# Exploring a minibinder against an OmpA family protein

The target is an OmpA family protein from Thioalbus denitrificans, possibly a single domain of it.

Target sequence: MPRDRLPPLHTVLFDFAEDQPSGAQLRALQRVAGDLEPGRCLVITGYTDDIGPRAYNDALAFRRAKDVADHLVEAGNDGRLFRVEGWGCQDYLASNEHREGRALNRRVEIRYAGPGPEGERQG

Starting binder sequence: MPRERRLRLVPLSPEEVRRASPNLEASYRLIDEETGAEYYARILSREGDRYRVEFSLPDGRFIYQLNVVIRDGRAELNADILELIRR

The predicted pose of the binder on its target:
Amino acid sequence: MPRDRLPPLHTVLFDFAEDQPSGAQLRALQRVAGDLEPGRCLVITGYTDDIGPRAYNDALAFRRAKDVADHLVEAGNDGRLFRVEGWGCQDYLASNEHREGRALNRRVEIRYAGPGPEGERQG
Amino acid sequence: MPRERRLRLVPLSPEEVRRASPNLEASYRLIDEETGAEYYARILSREGDRYRVEFSLPDGRFIYQLNVVIRDGRAELNADILELIRR
């Protein structure tokens, strides 16, 4: 289900209860990290499926987002331009009734912060 | 035996501010009552006792947003989240 925001430039998927992506997901993330526009602000948002307590999932969502952000910094991007968000048990991409939908919900989305060419340099 | 930490909300003085909080007027310093660690926070919205809160640190490495329960002048967060925020 699309939201009112711009679509993510990349999405990292996670296995159940994992806060670190699989090797294939990590390799794809590393390719994206090399192609990011320098000087642009990023919003990195973690999500969960609906399994488990809300507080647990709020923490898990944040850990996922932070792990992705750390990988982008290790790849040479400027972390001072990042906004790292975690939202557990909300803003689902697909239905939680099926394993396939829950797998799509266990994710981190990466977006540029705004539609402008230099989203960080406001001022 | 709570895994949660409680952070006291202390309003920032006008001189401390970035008063650019166009959605909300409130700007706070959060102080971990057990460790003394300090964070800057802005409240973005509320849903009952659950608040969307923007955290920043003095070094400015990351700006963090997450759901936080705020009751009786204290923000409640999991201790492991606070550890990640301080990194």

All structures and binding effects here are computed rather than measured, and may be mistaken.

## 1. What happens on changing binder phenylalanine 62 to histidine and tyrosine 64 to arginine?

Result: The variant is predicted to bind far worse than the starting design, our first baseline. Originally, the binder's loop residue Phe62 rests against target Lys66, Ala69, Val73, Gly79, Phe82 and Val84, while its strand residue Tyr64 meets target Phe62, Lys66 and Val84. The variant cannot be placed reliably. More polar side chains may suit this largely hydrophobic surface poorly, but the two effects cannot be separated.

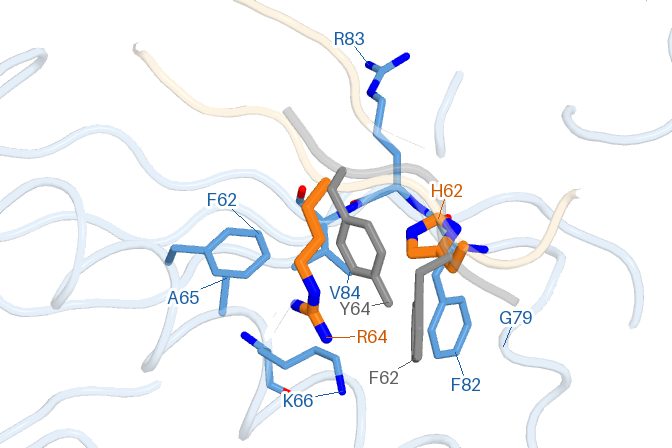
Binder phenylalanine 62 to histidine and tyrosine 64 to arginine, overlaid on the earlier pose, with old side chains gray, new ones orange and target residues, including Phe62, Lys66 and Val84, blue. Here and below, any dashes link polar atoms that lie close in one sampled model; some don't hold up in repeat predictions, and the text doesn't count them.

## 2. How does binder tyrosine 64 to phenylalanine fare?

Result: It underperforms the baseline in silico. Only a hydroxyl is removed from the ring lying against target Phe62, Lys66 and Val84, yet the binding position becomes uncertain. An aromatic ring alone seems insufficient here.

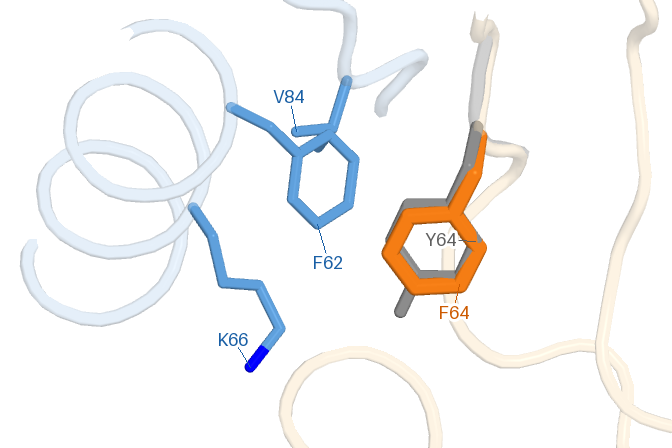
Binder tyrosine 64 to phenylalanine, with target Phe62, Lys66 and Val84.

## 3. What about binder arginine 50 to tyrosine with tyrosine 64 to tryptophan?

Result: Predicted binding is much worse, and no dependable pose emerges. In the baseline, the binder's strand residue Arg50 forms a salt bridge with target Asp58, despite lying against the like-charged target Arg54. Tyrosine cannot supply that charge, and tryptophan may be too bulky at position 64; either could be responsible.

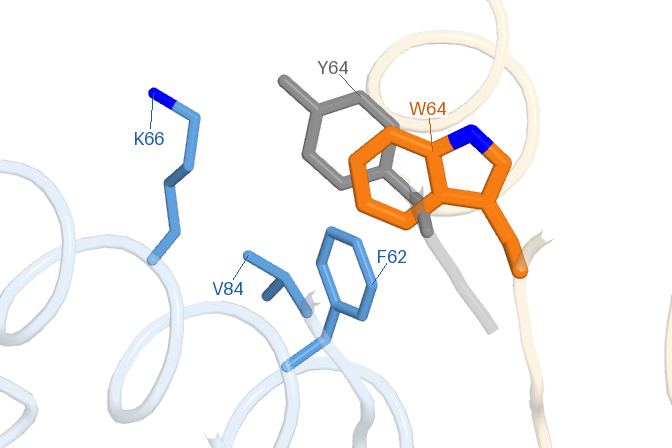
Binder tyrosine 64 to tryptophan, with target Phe62, Lys66 and Val84.

## 4. What follows from changing binder aspartate 59 to asparagine?

Result: This variant outperforms the baseline in silico and replaces it. The loop aspartate only grazes target Arg80, and the neutral asparagine has no lasting target contact. Elsewhere, binder Arg52 and Glu54 gain salt bridges to target Glu85 and Arg83, respectively, and binder Phe62 reaches target Asp70. Binder Arg50 leaves target Arg54 and Asp58. Any benefit appears indirect.

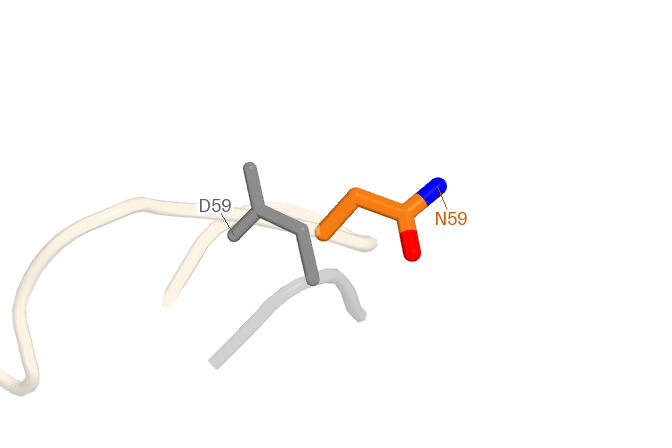
Binder aspartate 59 to asparagine, with no target residue near enough to draw.

## 5. How do binder arginine 52 to tryptophan and leucine 84 to phenylalanine compare?

Result: Together they are predicted to bind worse. On a binder strand, Trp52 trades the salt bridge to target Glu85 for contact with target Met1 and Trp87. On a binder helix, Phe84 keeps touching target Arg63 and adds Lys66. Binder Gln65 gains a hydrogen bond to target Glu85, but binder Ile63 loses its backbone bond to target Phe82. The larger rings may disturb the pairing of binder and target strands.

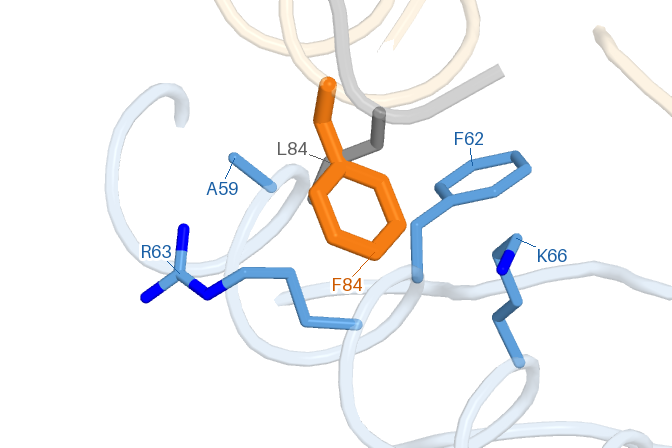
Binder leucine 84 to phenylalanine, with target Ala59, Phe62, Arg63 and Lys66.

## 6. What comes of binder glutamate 25 to proline and isoleucine 85 to leucine?

Result: The pair is predicted to bind better, and both changes enter the baseline. Binder position 25 has no persistent target contact either way, while helix position 85 stays against target Phe62. Binder Arg50 returns to target Arg54 and Asp58, and the contacts gained in variant 4 disappear. Proline might stiffen its loop, or leucine might suit the helix better; the contacts do not settle it.

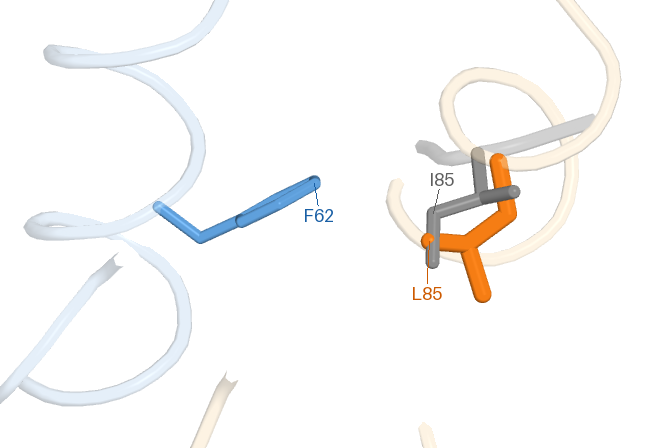
Binder isoleucine 85 to leucine, with target Phe62.

## 7. What does binder phenylalanine 62 to histidine do alone?

Result: Predicted binding is about the same, so the baseline stays. Histidine merely brushes target Gly79, giving up phenylalanine's broad hydrophobic contact. Target Asp70 switches its salt bridge from binder Arg61 to binder Arg87, which may compensate. This tolerance points toward position 64 as the problem in variant 1, although the baseline has since changed.

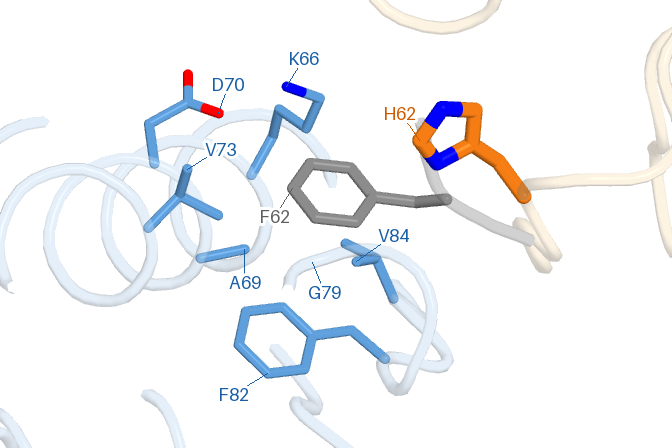
Binder phenylalanine 62 to histidine, with target residues including Val73, Gly79 and Phe82.

## 8. What is the effect of binder arginine 52 to valine?

Result: The variant underperforms in silico by a wide margin. Arginine lies against target Trp87, whereas the short valine makes no sustained target contact. Binder Arg50 also loses its salt bridge to target Asp58. New contacts, including a backbone bond from binder Arg61 to target Arg80, apparently cannot compensate. Reach may be part of what position 52 needs.

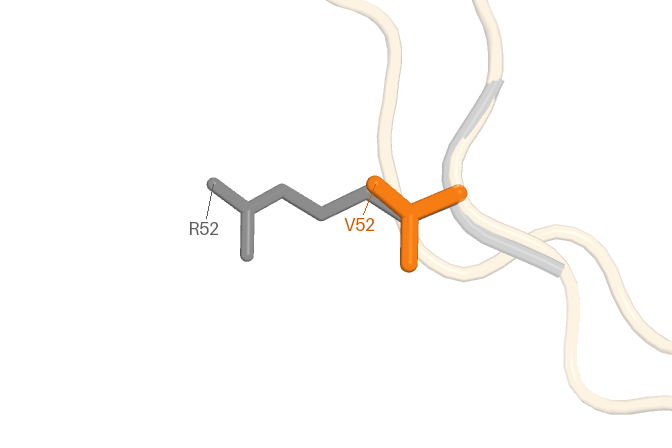
Binder arginine 52 to valine, with the old binder overlaid on the new pose and no target residue near enough to draw.

## 9. What if binder phenylalanine 62 and leucine 84 both change to glutamate?

Result: Binding is predicted to be far worse, with no trustworthy placement. Binder Phe62 normally covers the patch around target Val73 and Phe82, and binder Leu84 leans on target Phe62 and Arg63. Burying negative charges against these partly greasy surfaces is probably costly, even with target Lys66 and Arg63 nearby.

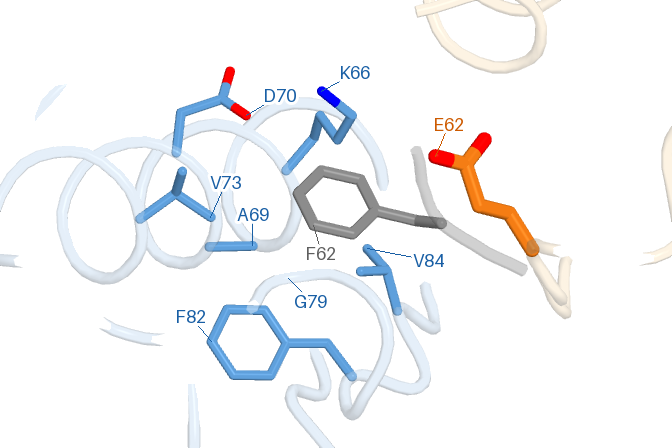
Binder phenylalanine 62 to glutamate, with target residues including Lys66, Asp70, Val73 and Phe82.

## 10. How does binder tyrosine 64 to phenylalanine fare on the current baseline?

Result: It underperforms heavily in silico. This time there is a pose, and phenylalanine touches target Phe62, Lys66 and Val84 just as tyrosine does. The hydroxyl evidently matters to the prediction, but the contacts do not reveal why.

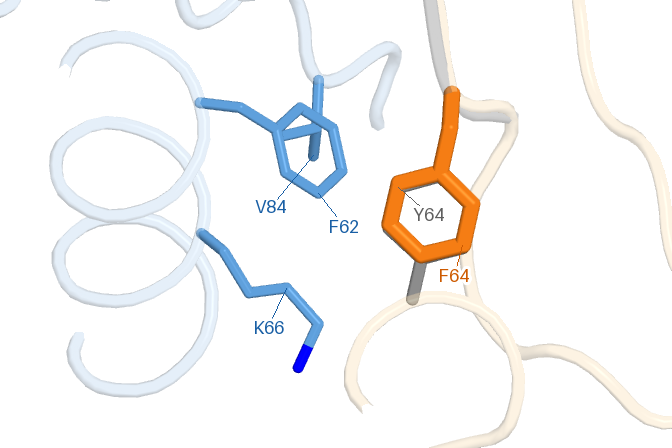
Binder tyrosine 64 to phenylalanine, beside target Phe62, Lys66 and Val84.

## 11. What happens with binder arginine 52 to methionine?

Result: This variant is predicted to bind much worse. Methionine still reaches target Trp87, but binder Asn67 loses its hydrogen bond to target Gln90, and binder Gln65 parts from target Arg83, which now pairs with binder Glu54. Considering valine too, length alone seems inadequate. Arginine's charged tip, which can interact favorably with aromatic rings, may be important.

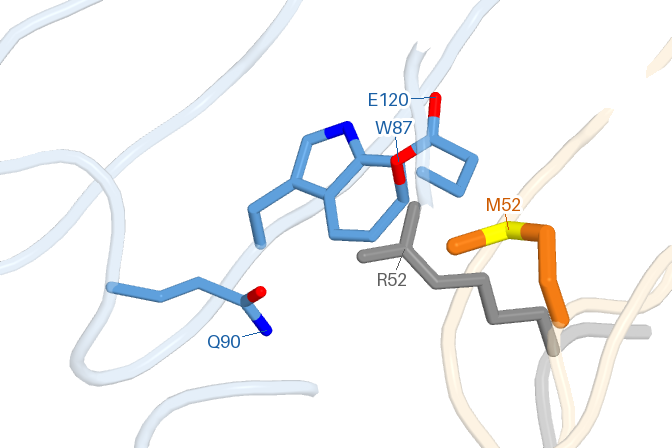
Binder arginine 52 to methionine, with target Trp87, Gln90 and Glu120.

## 12. What about binder isoleucine 81 to valine with arginine 87 to glutamate?

Result: The variant outperforms the baseline in silico, and both changes are carried forward. The smaller Val81 preserves the binder helix's contact with target Ala59 and Phe62. At the binder's end, Arg87 only skims target Lys66, while Glu87 forms a salt bridge with it, though near the like-charged target Asp70. Binder Met1 and Asn78 also gain contact with target Tyr56 and Ala59, respectively. Charge pairing and a closer fit are both plausible contributors.

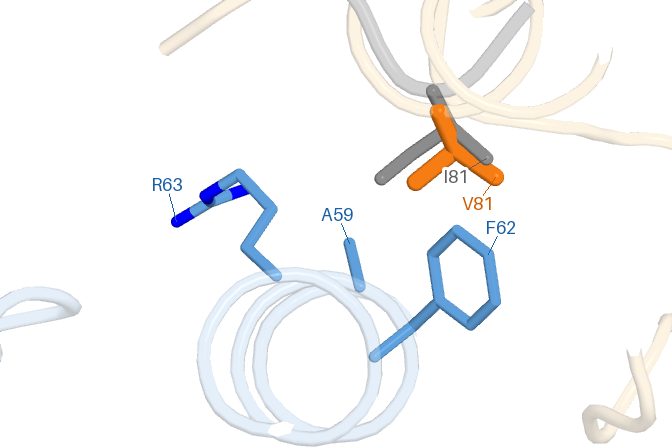
Binder isoleucine 81 to valine, with target Ala59, Phe62 and Arg63.

## 13. How do binder isoleucine 63 to valine and leucine 66 to isoleucine fare?

Result: Predicted binding is worse. Both sit on the binder strand that pairs with the target. Binder Val63 retains the backbone hydrogen bonds to target Phe82 and Val84 and the contact with Arg83, and binder Ile66 still meets target Phe62. Only the contact between binder Leu84 and target Lys66 disappears, which leaves the decline largely unexplained.

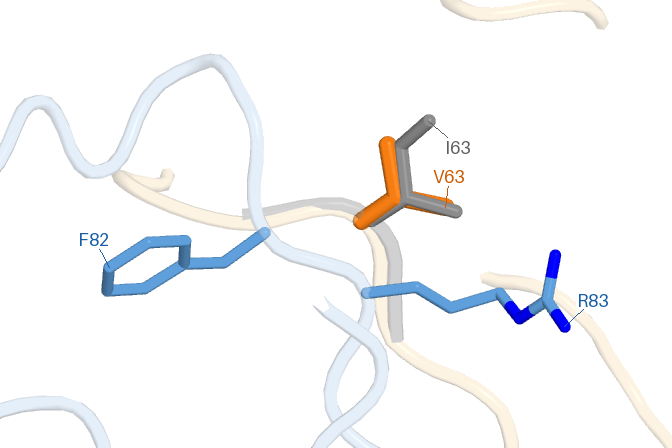
Binder isoleucine 63 to valine, with target Phe82 and Arg83.

## 14. What follows from binder arginine 61 to proline and asparagine 78 to aspartate?

Result: The combination underperforms in silico. Binder Arg61, though close to the positive target Lys66, bridges to target Asp70 and rests on Val73; proline only grazes target Gly79 and Arg80. On a binder strand, Asp78 has just glancing contact with target Ala59 and Arg63, where asparagine sat against Ala59. Binder Met1 also leaves target Tyr56. These looser edges may explain the decline.

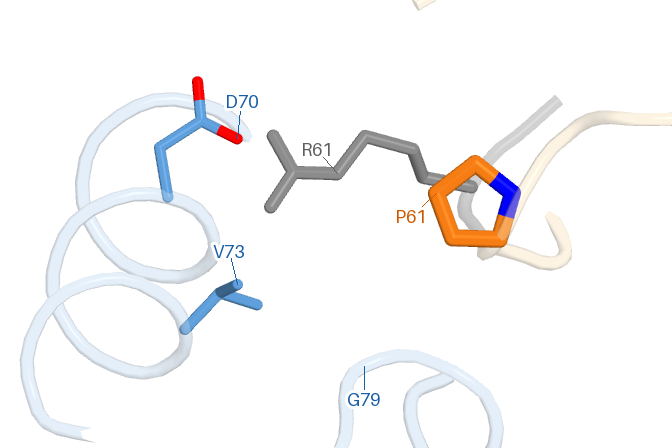
Binder arginine 61 to proline, with target Asp70, Val73 and Gly79.

## 15. What comes of binder phenylalanine 62 to glycine and isoleucine 63 to tyrosine?

Result: This pair is predicted to bind worse. Lacking a side chain, binder Gly62 leaves the hydrophobic patch and scarcely meets target Arg80 and Phe82. Binder Tyr63 keeps the backbone bonds but loses contact with target Arg83, as does binder Gln65, and binder Met1 leaves target Tyr56. Strand pairing seems to need side-chain support.

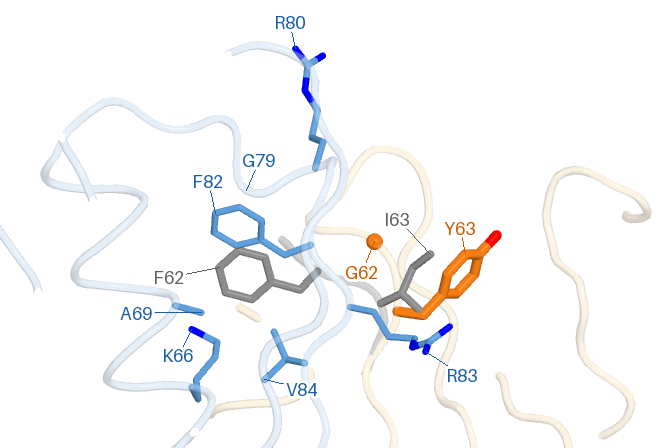
Binder phenylalanine 62 to glycine and isoleucine 63 to tyrosine, with target residues including Arg80, Phe82, Arg83 and Val84.

## 16. How does binder phenylalanine 62 to histidine fare with asparagine 78 to aspartate?

Result: The variant roughly matches the baseline in silico and is not adopted. Of phenylalanine's partners, binder His62 keeps only target Phe82. Binder Asp78 exchanges contact with target Ala59 for a salt bridge to target Arg63, while binder Arg61 loses its bridge to target Asp70. Gains and losses may cancel.

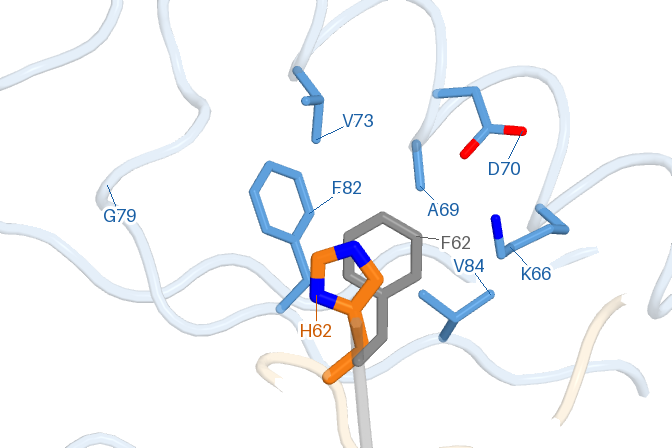
Binder phenylalanine 62 to histidine, beside target residues including Ala69, Val73 and Phe82.

## 17. What about binder isoleucine 63 to lysine with leucine 66 to glutamine?

Result: Predicted binding is far worse, and the pose becomes unreliable. Lysine would put a positive charge beside target Arg83, while glutamine would bring a polar group to target Phe62. Either mismatch could unsettle the binder's pairing strand.

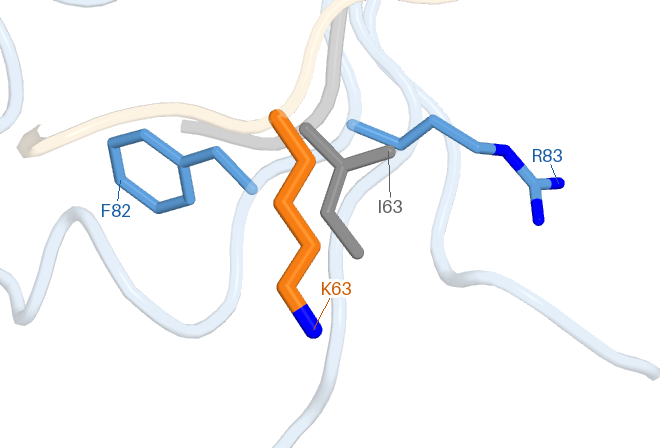
Binder isoleucine 63 to lysine, with target Phe82 and Arg83.

## 18. What happens with binder tyrosine 64 to histidine and leucine 84 to methionine?

Result: The variant greatly underperforms in silico. Binder His64 still touches target Phe62, Lys66 and Val84, and binder Met84 still touches target Phe62, Arg63 and Lys66. However, binder Arg61 loses its salt bridge to target Asp70, and binder Phe62 withdraws from target Ala69 and Val73. Either change might shift the neighboring loop.

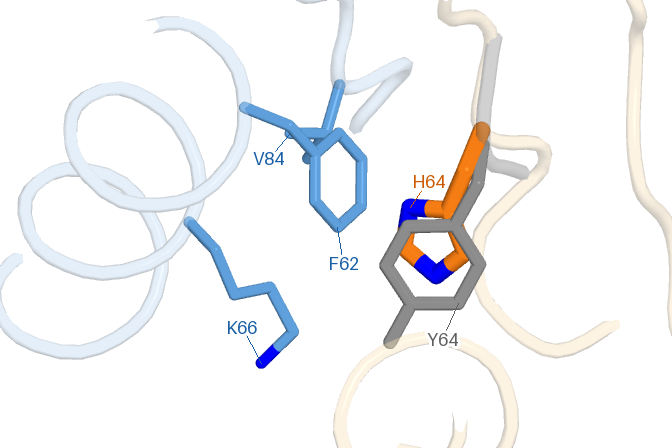
Binder tyrosine 64 to histidine, with target Phe62, Lys66 and Val84.

## What does this target want from a binder?

The best design overall is variant 12, predicted to bind far better than the start, with a confidently modelled interface. It carries glutamate 25 to proline, aspartate 59 to asparagine, isoleucine 81 to valine, isoleucine 85 to leucine and arginine 87 to glutamate.

Final binder sequence: MPRERRLRLVPLSPEEVRRASPNLPASYRLIDEETGAEYYARILSREGDRYRVEFSLPNGRFIYQLNVVIRDGRAELNADVLELLRE

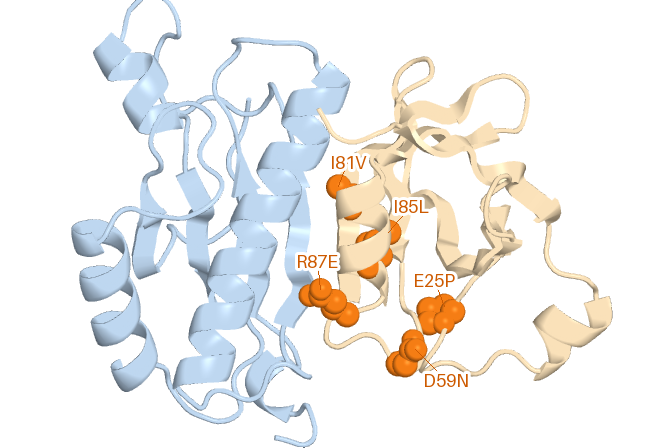
The final complex, with the target pale blue, the binder pale orange and side chains that differ from the start as orange spheres.

The predictions favor a binder strand whose Ile63 and Gln65 make backbone hydrogen bonds to target Phe82, Val84 and Gly86, with binder Asn67 bonding to target Asp58 and Gln90. Binder Tyr64 appears especially important, since every variant replacing it falls behind. Around target Phe62, the favored binder side chains are aliphatic: Leu66, Val81, Leu84 and Leu85. Binder position 62 accepts phenylalanine or histidine.

At the edges, the predictions favor binder Arg52 against target Trp87, and salt bridges from binder Arg50 to target Asp58, binder Arg61 to target Asp70 and binder Glu87 to target Lys66. Neutral asparagine is preferred to aspartate at binder position 59. They argue against replacing binder Tyr64 or Arg52, even when contacts survive, and, on the evidence of paired changes, against charged or polar side chains at binder positions 63, 66 and 84.